Target: UPF0145 protein SAMN04489866_10353 from Peptococcus, possibly one domain of it: MLILTTPLPNGLDSDVAEVLGPVIGEAVVGMHLGKDITAGLRDIFGGRSASYEQELNAAYQDVIQEVEQRAEAMGADAVIGLDFSLTTMGTGSMLAVGACGTAVTLRKKEG

Starting binder: SITREQAEEIMNRVLEYVKEKGIDYSEEPLPSDPPGLDIFLRPGGIVILMYNLSKEDEERVLSIIAEVLN

In silico complex, binder last:
Amino acid sequence: MLILTTPLPNGLDSDVAEVLGPVIGEAVVGMHLGKDITAGLRDIFGGRSASYEQELNAAYQDVIQEVEQRAEAMGADAVIGLDFSLTTMGTGSMLAVGACGTAVTLRKKEG
Amino acid sequence: SITREQAEEIMNRVLEYVKEKGIDYSEEPLPSDPPGLDIFLRPGGIVILMYNLSKEDEERVLSIIAEVLN
């Protein structure tokens, strides 16, 4: 599976055989980040909390795996235009990590 | 579908380009301090995340991908 944050090279028509539709992945990072997610995020930006950074990284990797699995089930060759989101949930004790992209098939090298 | 050989070739050529140009890059999945480019293999393919690259550099990386897949 080829996963990109950008469109394919040379525009959509030269490399894309079929647009299959959107793919979405989600993961939630919760209570073990401590009482205040905002403080946890502030520590990450300051480089003072490696455990918060590790939890966020793991969530992003879980999201990519979900996107990959869903795109593979659709018969895709690639996911393009992948965009990540980060949203607070609950009373601010959780983060939702999401990603959305477009699943496509690619033209064969030889016809 | 992209083959493992194609994914590895893309990886090698993109890395060669970013090293030659002095572009800040990472081979670790999703580093906490994002580089200009993050590139890593997965069992089912390759992930290429481009952050705040020049238009020229972005187009060159995409051109490498197209050349390998062609």
């Amino acid at each position: 599976m080829l996963i990109l944050t950008t469109p394919l090279p040379n525009g959509l028509d030269s490399d894309v055989a079929e647009v299959l539709g959107p793919v979405i992945g989600e993961a939630v990072v919760g209570m073990h980040l401590g009482k205040d997610i905002t403080a946890g995020l502030r520590d990450i930006f300051g480089g003072r909390s490696a455990s918060y950074e590790q939890e966020l990284n793991a969530a992003y990797q879980d999201v990519i795996q979900e996107v990959e699995q869903r795109a593979e089930a659709m018969g895709a060759d690639a996911v393009i235009g992948l965009d990540f989101s980060l949203t607070t949930m609950g009373t601010g004790s959780m983060l939702a990590v999401g990603a959305c992209g477009t699943a496509v098939t690619l033209r064969k090298k030889e016809g | 579908s992209i083959t493992r050989e194609q994914a590895e070739e893309i990886m090698n050529r993109v890395l060669e380009y970013v090293k030659e140009k002095g572009i800040d890059y990472s081979e670790e999945p999703l580093p906490s301090d994002p580089p200009g480019l993050d590139i890593f293999l997965r069992p089912g393919g390759i992930v290429i995340l481009m952050y705040n690259l020049s238009k020229e550099d972005e187009e060159r990386v995409l051109s490498i991908i197209a050349e390998v897949l062609n």

Every structure here is a computed model, and every outcome is a predicted change in binding, not one measured at the bench.

According to the structural model, L69N decreases binding to the target, by a plain margin. L69 sits near the end of the binder's second helix. Neither version settles into a position on the target that the model trusts, so there are no contacts to compare. The mutation trades a greasy side chain for a polar one, which may cost hydrophobic burial, but whether that burial would be against the target or inside the binder is open. The starting design remains the incumbent, with L69 in place.

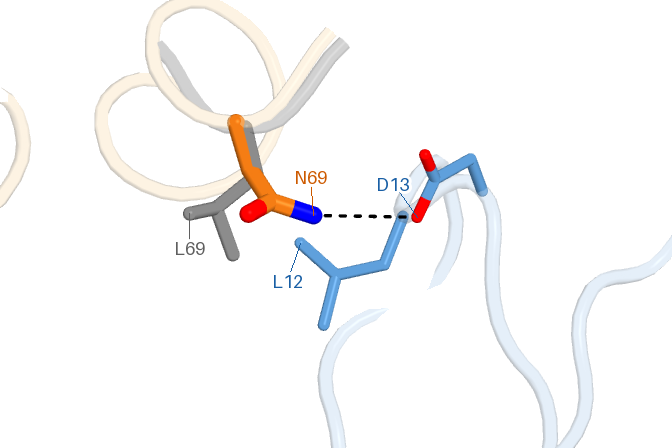
Close-up of L69N, with the old side chain in gray, the new one in orange and target residues L12 and D13 in blue; the old binder is laid onto the new pose. Here and below, any dashes link polar atoms that lie close in one sampled model; the text counts only contacts that most of the models share.

The F40V, I48L variant probably binds more strongly, and the predicted gain is clear. Residue 40 is in the binder's first strand and residue 48 in its second. The starting design has no trusted placement, so what F40 and I48 did before is unknown. In the new model, L48 pairs backbone to backbone with target I3 and T5, and its side chain rests against target L4. V40 makes no steady contact. A leucine beside a leucine is a good hydrophobic match, but the two mutations arrive together and neither can be credited alone. Both are carried forward in the new incumbent.

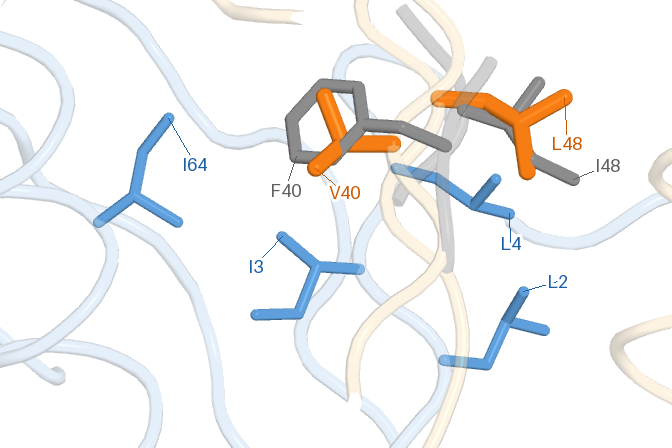
Close-up of F40V and I48L, with target residues L2, I3, L4 and I64.

The predicted effect of L49I on binding is strongly detrimental. L49 follows L48 in the second strand and, in the incumbent, its side chain lies against target T5 and F84. With I49 the model no longer finds a placement it trusts, and those contacts cannot be traced. Leucine and isoleucine are equally greasy and the same size, so neither property accounts for the loss. Their different branching might matter, but the contacts don't show it. The incumbent keeps L49.

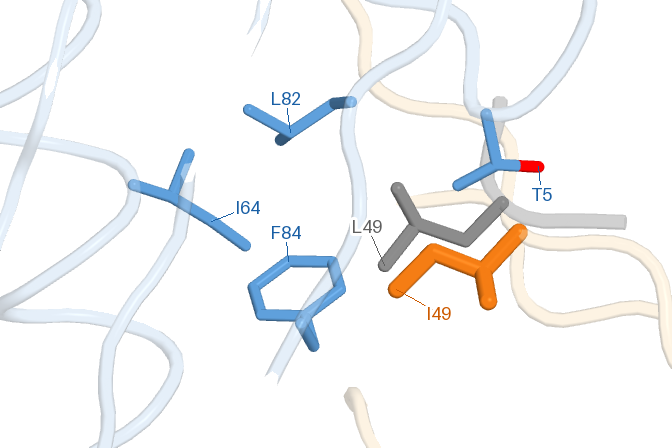
Close-up of L49I, with target residues T5, I64, L82 and F84.

The S1P, L48F variant, set against the running best, is predicted to be a much weaker binder of the target. S1, at the very start of the chain, hydrogen-bonds through its backbone to target D77. L48 contributes its backbone pairing with target I3 and T5 and its packing on L4. None of this can be followed in the variant, whose placement is lost. Phenylalanine is bulkier than leucine and may not fit beside L4, yet S1P could be responsible just as well. Neither mutation is kept.

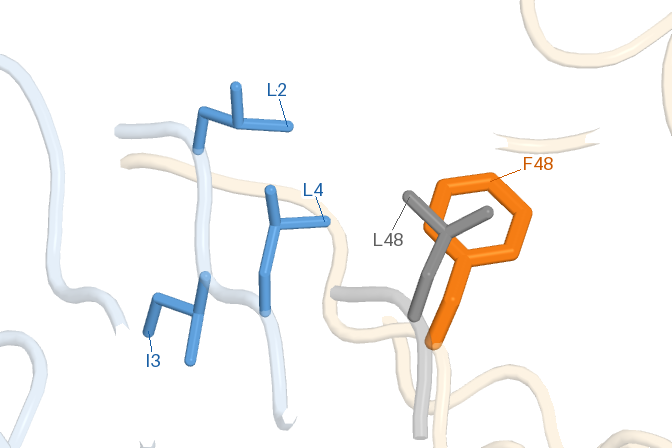
Close-up of L48F, laid onto the earlier design's pose, with target residues L2, I3 and L4.

For S1I with D33L, predicted binding to the target is far lower. S1 again starts with its backbone hydrogen bond to target D77, while D33, in the long loop before the first strand, leans on target F45. The variant has no dependable placement, so both contacts drop out of view. D33L removes a negative charge and puts a greasy side chain in its place, which might look helpful next to a phenylalanine, but no benefit appears. The contacts can't say which mutation does the damage. The incumbent stands.

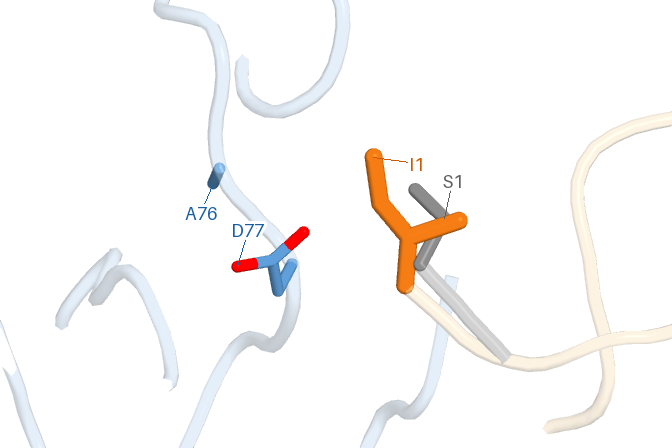
Close-up of S1I, laid onto the earlier design's pose, with target residues A76 and D77.

According to the structural model, M50P sharply decreases binding to the target. M50 is in the second strand, where its backbone hydrogen-bonds to target T5 and its side chain packs against target T6. With P50 the placement is lost. Proline has no backbone N–H and restricts the chain, so it probably disturbs the strand that lies along the target. M50 stays.

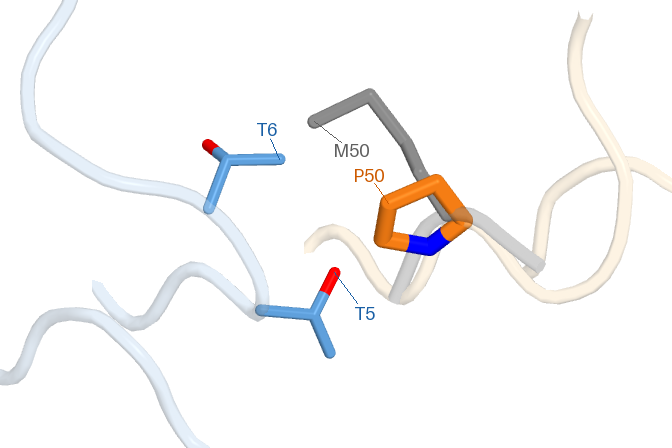
Close-up of M50P, laid onto the earlier design's pose, with target residues T5 and T6.

The L30I, V40F variant probably binds much more strongly. Residue 30 is in the long loop, and V40F restores the phenylalanine of the starting design. Before the change, L30 only grazes target N57 and V40 has no steady contact. Afterwards I30 has none either, while F40 packs on target I64, as a large aromatic side chain can where a small valine did not. At the far end of the binder, A66 now packs on target G11, and the N70 side chain hydrogen-bonds to the backbone of G11 and rests on L12. S1 loses its bond to D77, so that bond is not needed for the gain. The contacts point towards F40, but L30I is not tested separately. The new incumbent carries I30, F40 and L48.

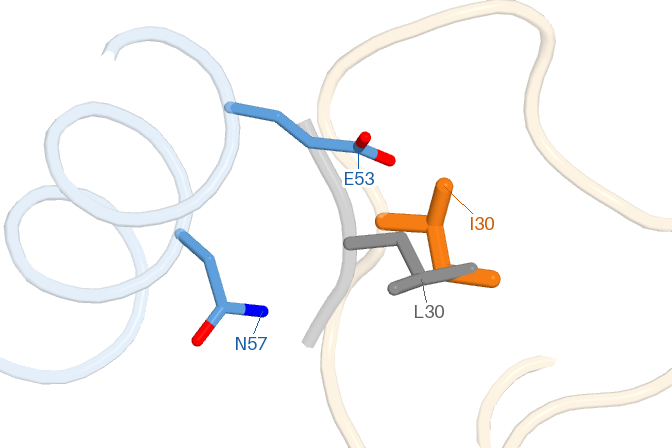
Close-up of L30I, with target residues E53 and N57.

The predicted effect of D38N and L48I together is strongly detrimental. D38, in the first strand, has no steady contact with the target as either residue. I48 keeps everything L48 had: the backbone pairing with target I3 and T5, and the packing on L4. The differences lie elsewhere. S1 regains its bond to D77 and I30 packs on Y60 and I64, but P29 comes off Y60, and P31 loses both L56 and Y60. The loss of proline packing on the target's aromatic Y60 may be what costs binding, though which mutation causes it is unclear. The incumbent is unchanged.

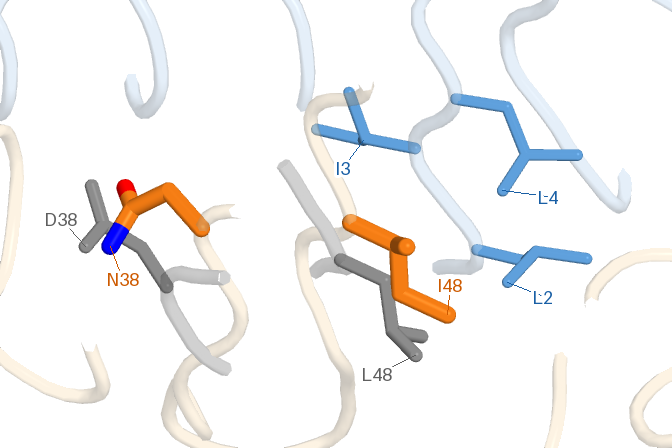
Close-up of D38N and L48I, with target residues L2, I3 and L4.

The D33P, V47A variant, set against the running best, is predicted to be a weaker binder of the target, by a plain margin. D33 now only brushes target F45, and P33 has no steady contact. V47, in the second strand, packs on target I3, and A47 still does. Alanine is smaller than valine and likely buries less surface there, but the proline in the loop could matter as well. The incumbent keeps D33 and V47.

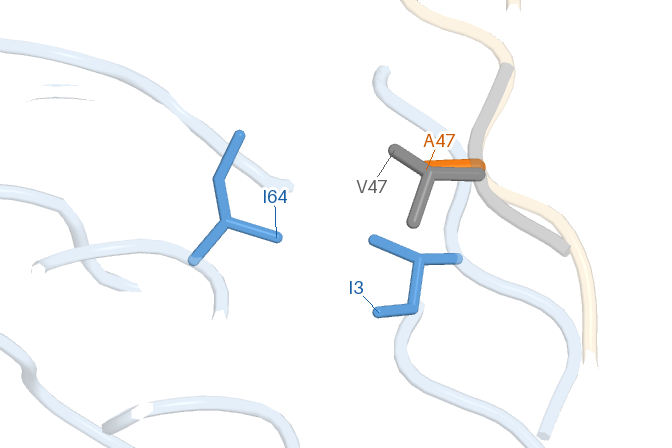
Close-up of V47A, with target residues I3 and I64.

For P29A with L62M, predicted binding is far lower. P29, in the long loop, hydrogen-bonds through its backbone to target N57 and packs on Y60 and Q61. A29 does little more than graze N57. L62, in the second helix, packs on target T6 and P9, and M62 holds the same two residues. A66 also loses G11. Alanine offers less surface than proline to the target's tyrosine, so P29A looks the likelier cost, but the pair is not separated. Neither is carried forward.

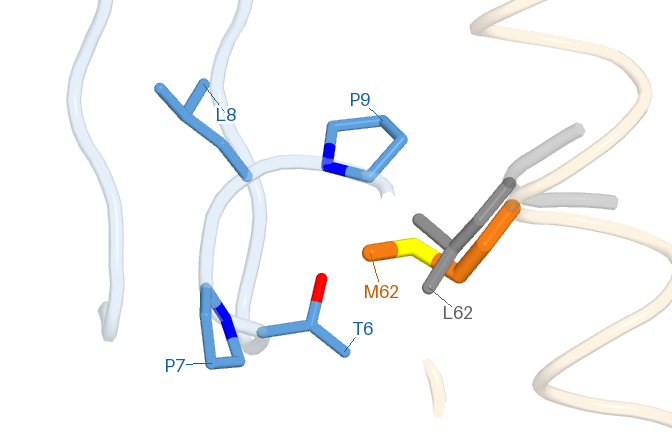
Close-up of L62M, with target residues T6, P7, L8 and P9.

According to the structural model, M50F decreases binding to the target by a wide margin. F50 keeps both of M50's contacts, the backbone hydrogen bond to target T5 and the packing on T6. The rest of the interface moves around it: S1 bonds to D77, I2 packs on L2 and R42 packs on I64, while P29 leaves Y60, I65 leaves P9 and A66 leaves G11. The bulkier aromatic side chain may push the binder slightly out of place, trading helix and proline contacts for less useful ones. M50 stays in the incumbent.

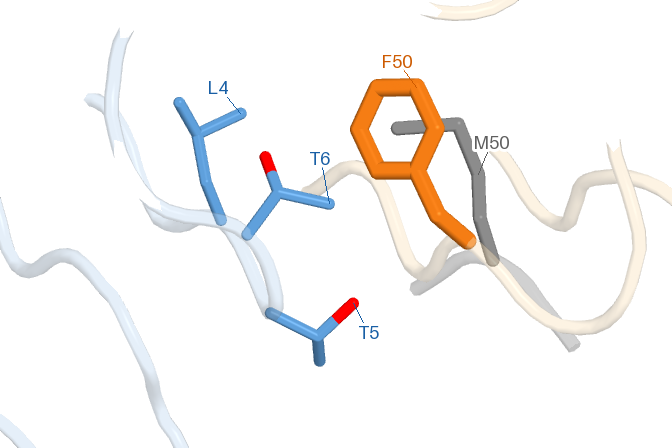
Close-up of M50F, with target residues L4, T5 and T6.

The Y17F, M50F variant probably binds much less strongly. Y17 is in the binder's first helix and has no steady contact with the target, and neither does F17. F50 again holds target T5 and T6, S1 again bonds to D77 and R42 again packs on I64. The second helix loosens: I65 loses P9, A66 loses G11 and L69 loses L12. M50F alone is already predicted to be this harmful in kind, so it is probably enough to explain the loss. Y17F doesn't rescue it, and its own effect is unknown. The incumbent holds.

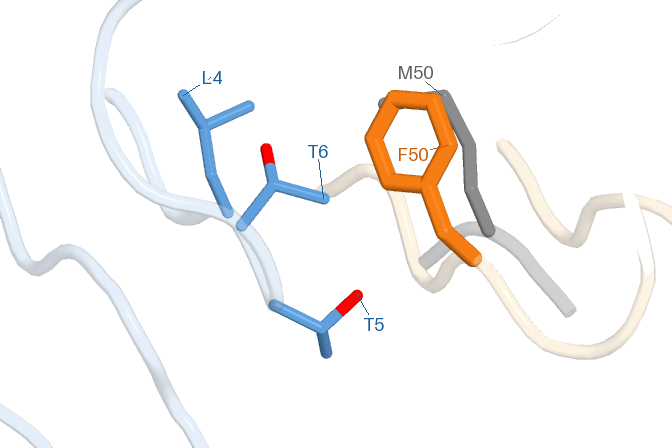
Close-up of M50F from the Y17F, M50F variant, with target residues L4, T5 and T6.

The predicted effect of P34E on binding is favorable, by a plain margin. Residue 34 is in the long loop and has no steady target contact as proline or as glutamate, so any benefit has to be indirect. Nearby, E28 now packs on target N57, and P31 exchanges L56 for F84. Replacing a rigid proline may let the loop settle differently, but the contacts don't prove it. E34 joins I30, F40 and L48 in the new incumbent.

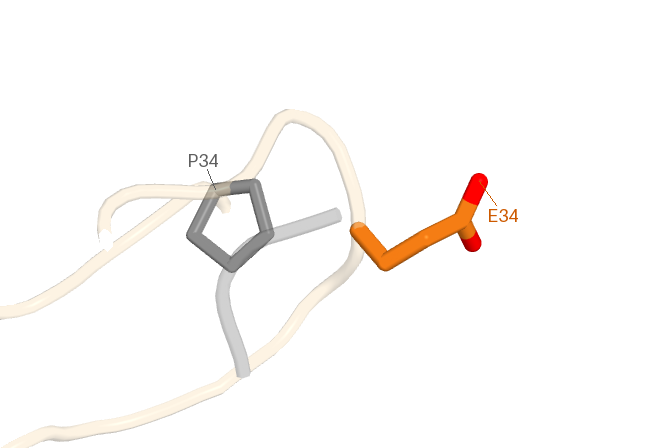
Close-up of P34E, with the old binder laid onto the new pose; no target residue is close enough to be drawn.

The E58Y, L62A variant, set against the running best, is predicted to be a weaker binder of the target, by a plain margin. Both positions are in the second helix. Y58 packs on target T6 just as E58 did. A62 keeps P9 but loses T6, as might be expected of a much smaller side chain. The model also gains a salt bridge from D38 to target R48, and M50 packs on T6, yet neither makes up the difference. The lost leucine surface is a reasonable suspect, with E58Y not excluded. The incumbent keeps E58 and L62.

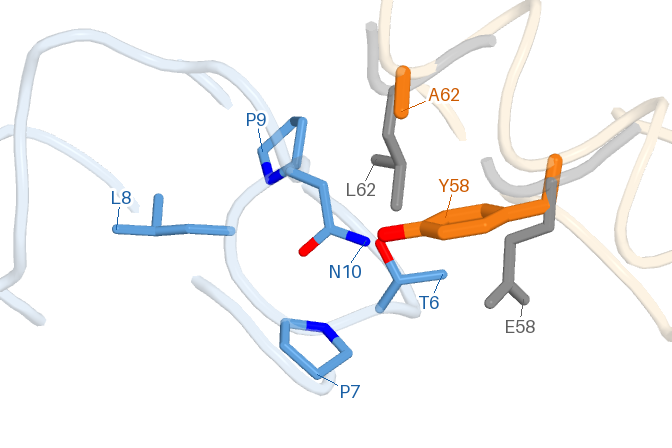
Close-up of E58Y and L62A, with target residues T6, P7, L8, P9 and N10.

For E28R with F40E, predicted binding to the target is far lower. E28, in the long loop, hydrogen-bonds to target N57 and packs on it, while R28 only skims it. F40 packs on target I64, and E40 instead hydrogen-bonds to Q61. P29 loses its backbone bond to N57, and I2 comes off M1. A charged side chain is a poor substitute for an aromatic one beside an isoleucine, so F40E probably contributes, but the share of each mutation is unknown. Both are dropped.

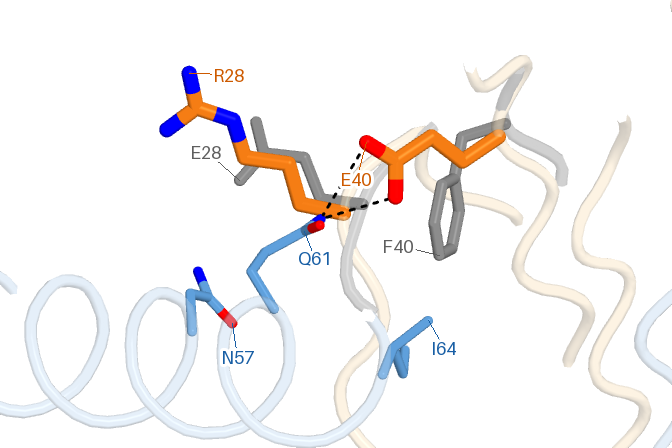
Close-up of E28R and F40E, with target residues N57, Q61 and I64.

According to the structural model, P31M with L49Y greatly decreases binding to the target. P31 packs on target Y60 and F84, and L49 on T5 and F84, so both mutations fall around the same phenylalanine. The variant has no reliable placement, and none of these contacts can be followed. Both new side chains are larger than the old ones and may crowd the area, but the blame can't be divided. The incumbent keeps P31 and L49.

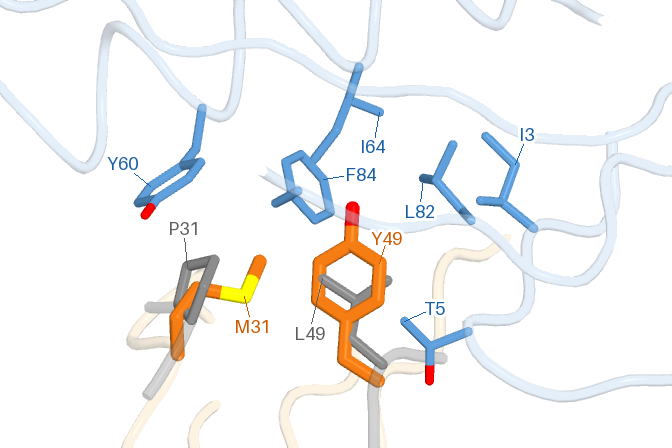
Close-up of P31M and L49Y, with target residues I3, T5, Y60, I64, L82 and F84.

The L49A variant probably binds about as strongly as the incumbent. L49 packs on target T5 and F84, whereas A49 only skims them. Losing most of that greasy surface has no clear predicted cost, so the leucine's packing seems to contribute little in this design. That makes the heavy loss with L49I, seen in an earlier incumbent, harder to put down to missing contact. With no gain to carry forward, L49 stays.

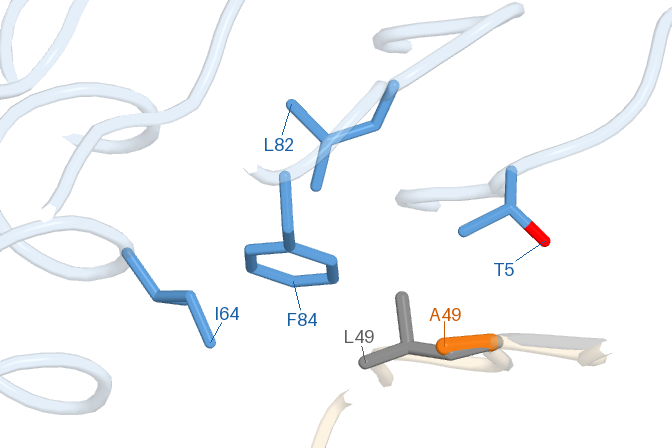
Close-up of L49A, with target residues T5, I64, L82 and F84.

The predicted effect of E28K and D33Y together is strongly detrimental. K28 still packs on target N57 but lacks E28's hydrogen bond. D33 has no steady contact, and Y33 gains packing on target F45. That added aromatic contact doesn't pay for whatever is lost. The reversed charge at 28 may be part of it, but D33Y is not ruled out. The incumbent is unchanged.

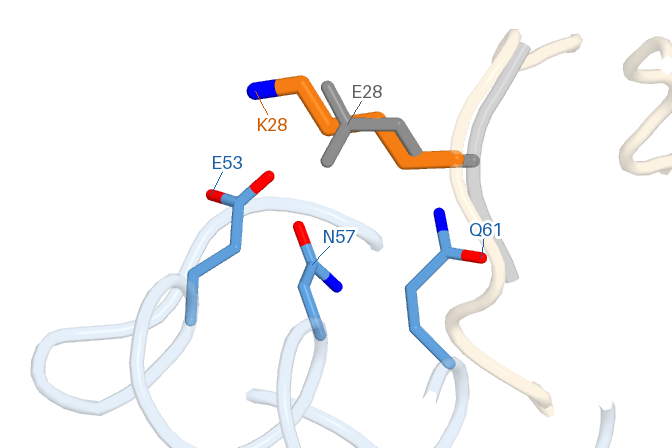
Close-up of E28K, with target residues E53, N57 and Q61.

The best design overall is therefore the one carrying L30I, P34E and I48L relative to the start, with F40 back to its original residue. It is predicted to bind far better than the starting design.

Final binder: SITREQAEEIMNRVLEYVKEKGIDYSEEPIPSDEPGLDIFLRPGGIVLLMYNLSKEDEERVLSIIAEVLN

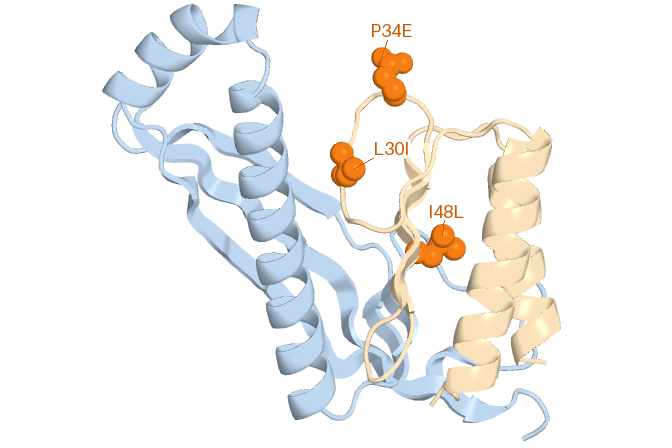
The whole final complex, with the target in pale blue, the binder in pale orange and the side chains that differ from the start as orange spheres.

The predictions favor a binder that lays its second strand along the target's first. G44, I46, L48 and M50 form backbone hydrogen bonds there, reaching target M1, I3 and T5. Position 50 is the strictest: proline and phenylalanine are both heavily penalized, so methionine is worth keeping. At 48, leucine sits well on target L4, while phenylalanine and isoleucine fare badly, each in company with another mutation. At 49, alanine is tolerated but isoleucine is not, and tyrosine fails alongside P31M, so packing alone is a poor guide.

Around target N57, Y60 and I64, the favored side chains are a glutamate at 28, prolines at 29 and 31, and an aromatic at 40. Arginine or lysine at 28, alanine at 29, methionine at 31 and glutamate at 40 all appear only in losing pairs, so each is a warning rather than a verdict. R42 forms a salt bridge with target E68 in the final model, an untested but sensible match of charges.

The second helix needs modest greasy side chains, L62, I65, A66 and L69, against target T6, P9, G11 and L12, with N70 bonding at the end. Shrinking L62 or making L69 polar goes with weaker predicted binding, the former only alongside E58Y. Extra contacts are no guarantee: the S1 bond to D77 returns in several poor variants, and packing on F45 doesn't save D33Y. Changes at D33 lose every time, always in company, while P34E helps without touching the target at all.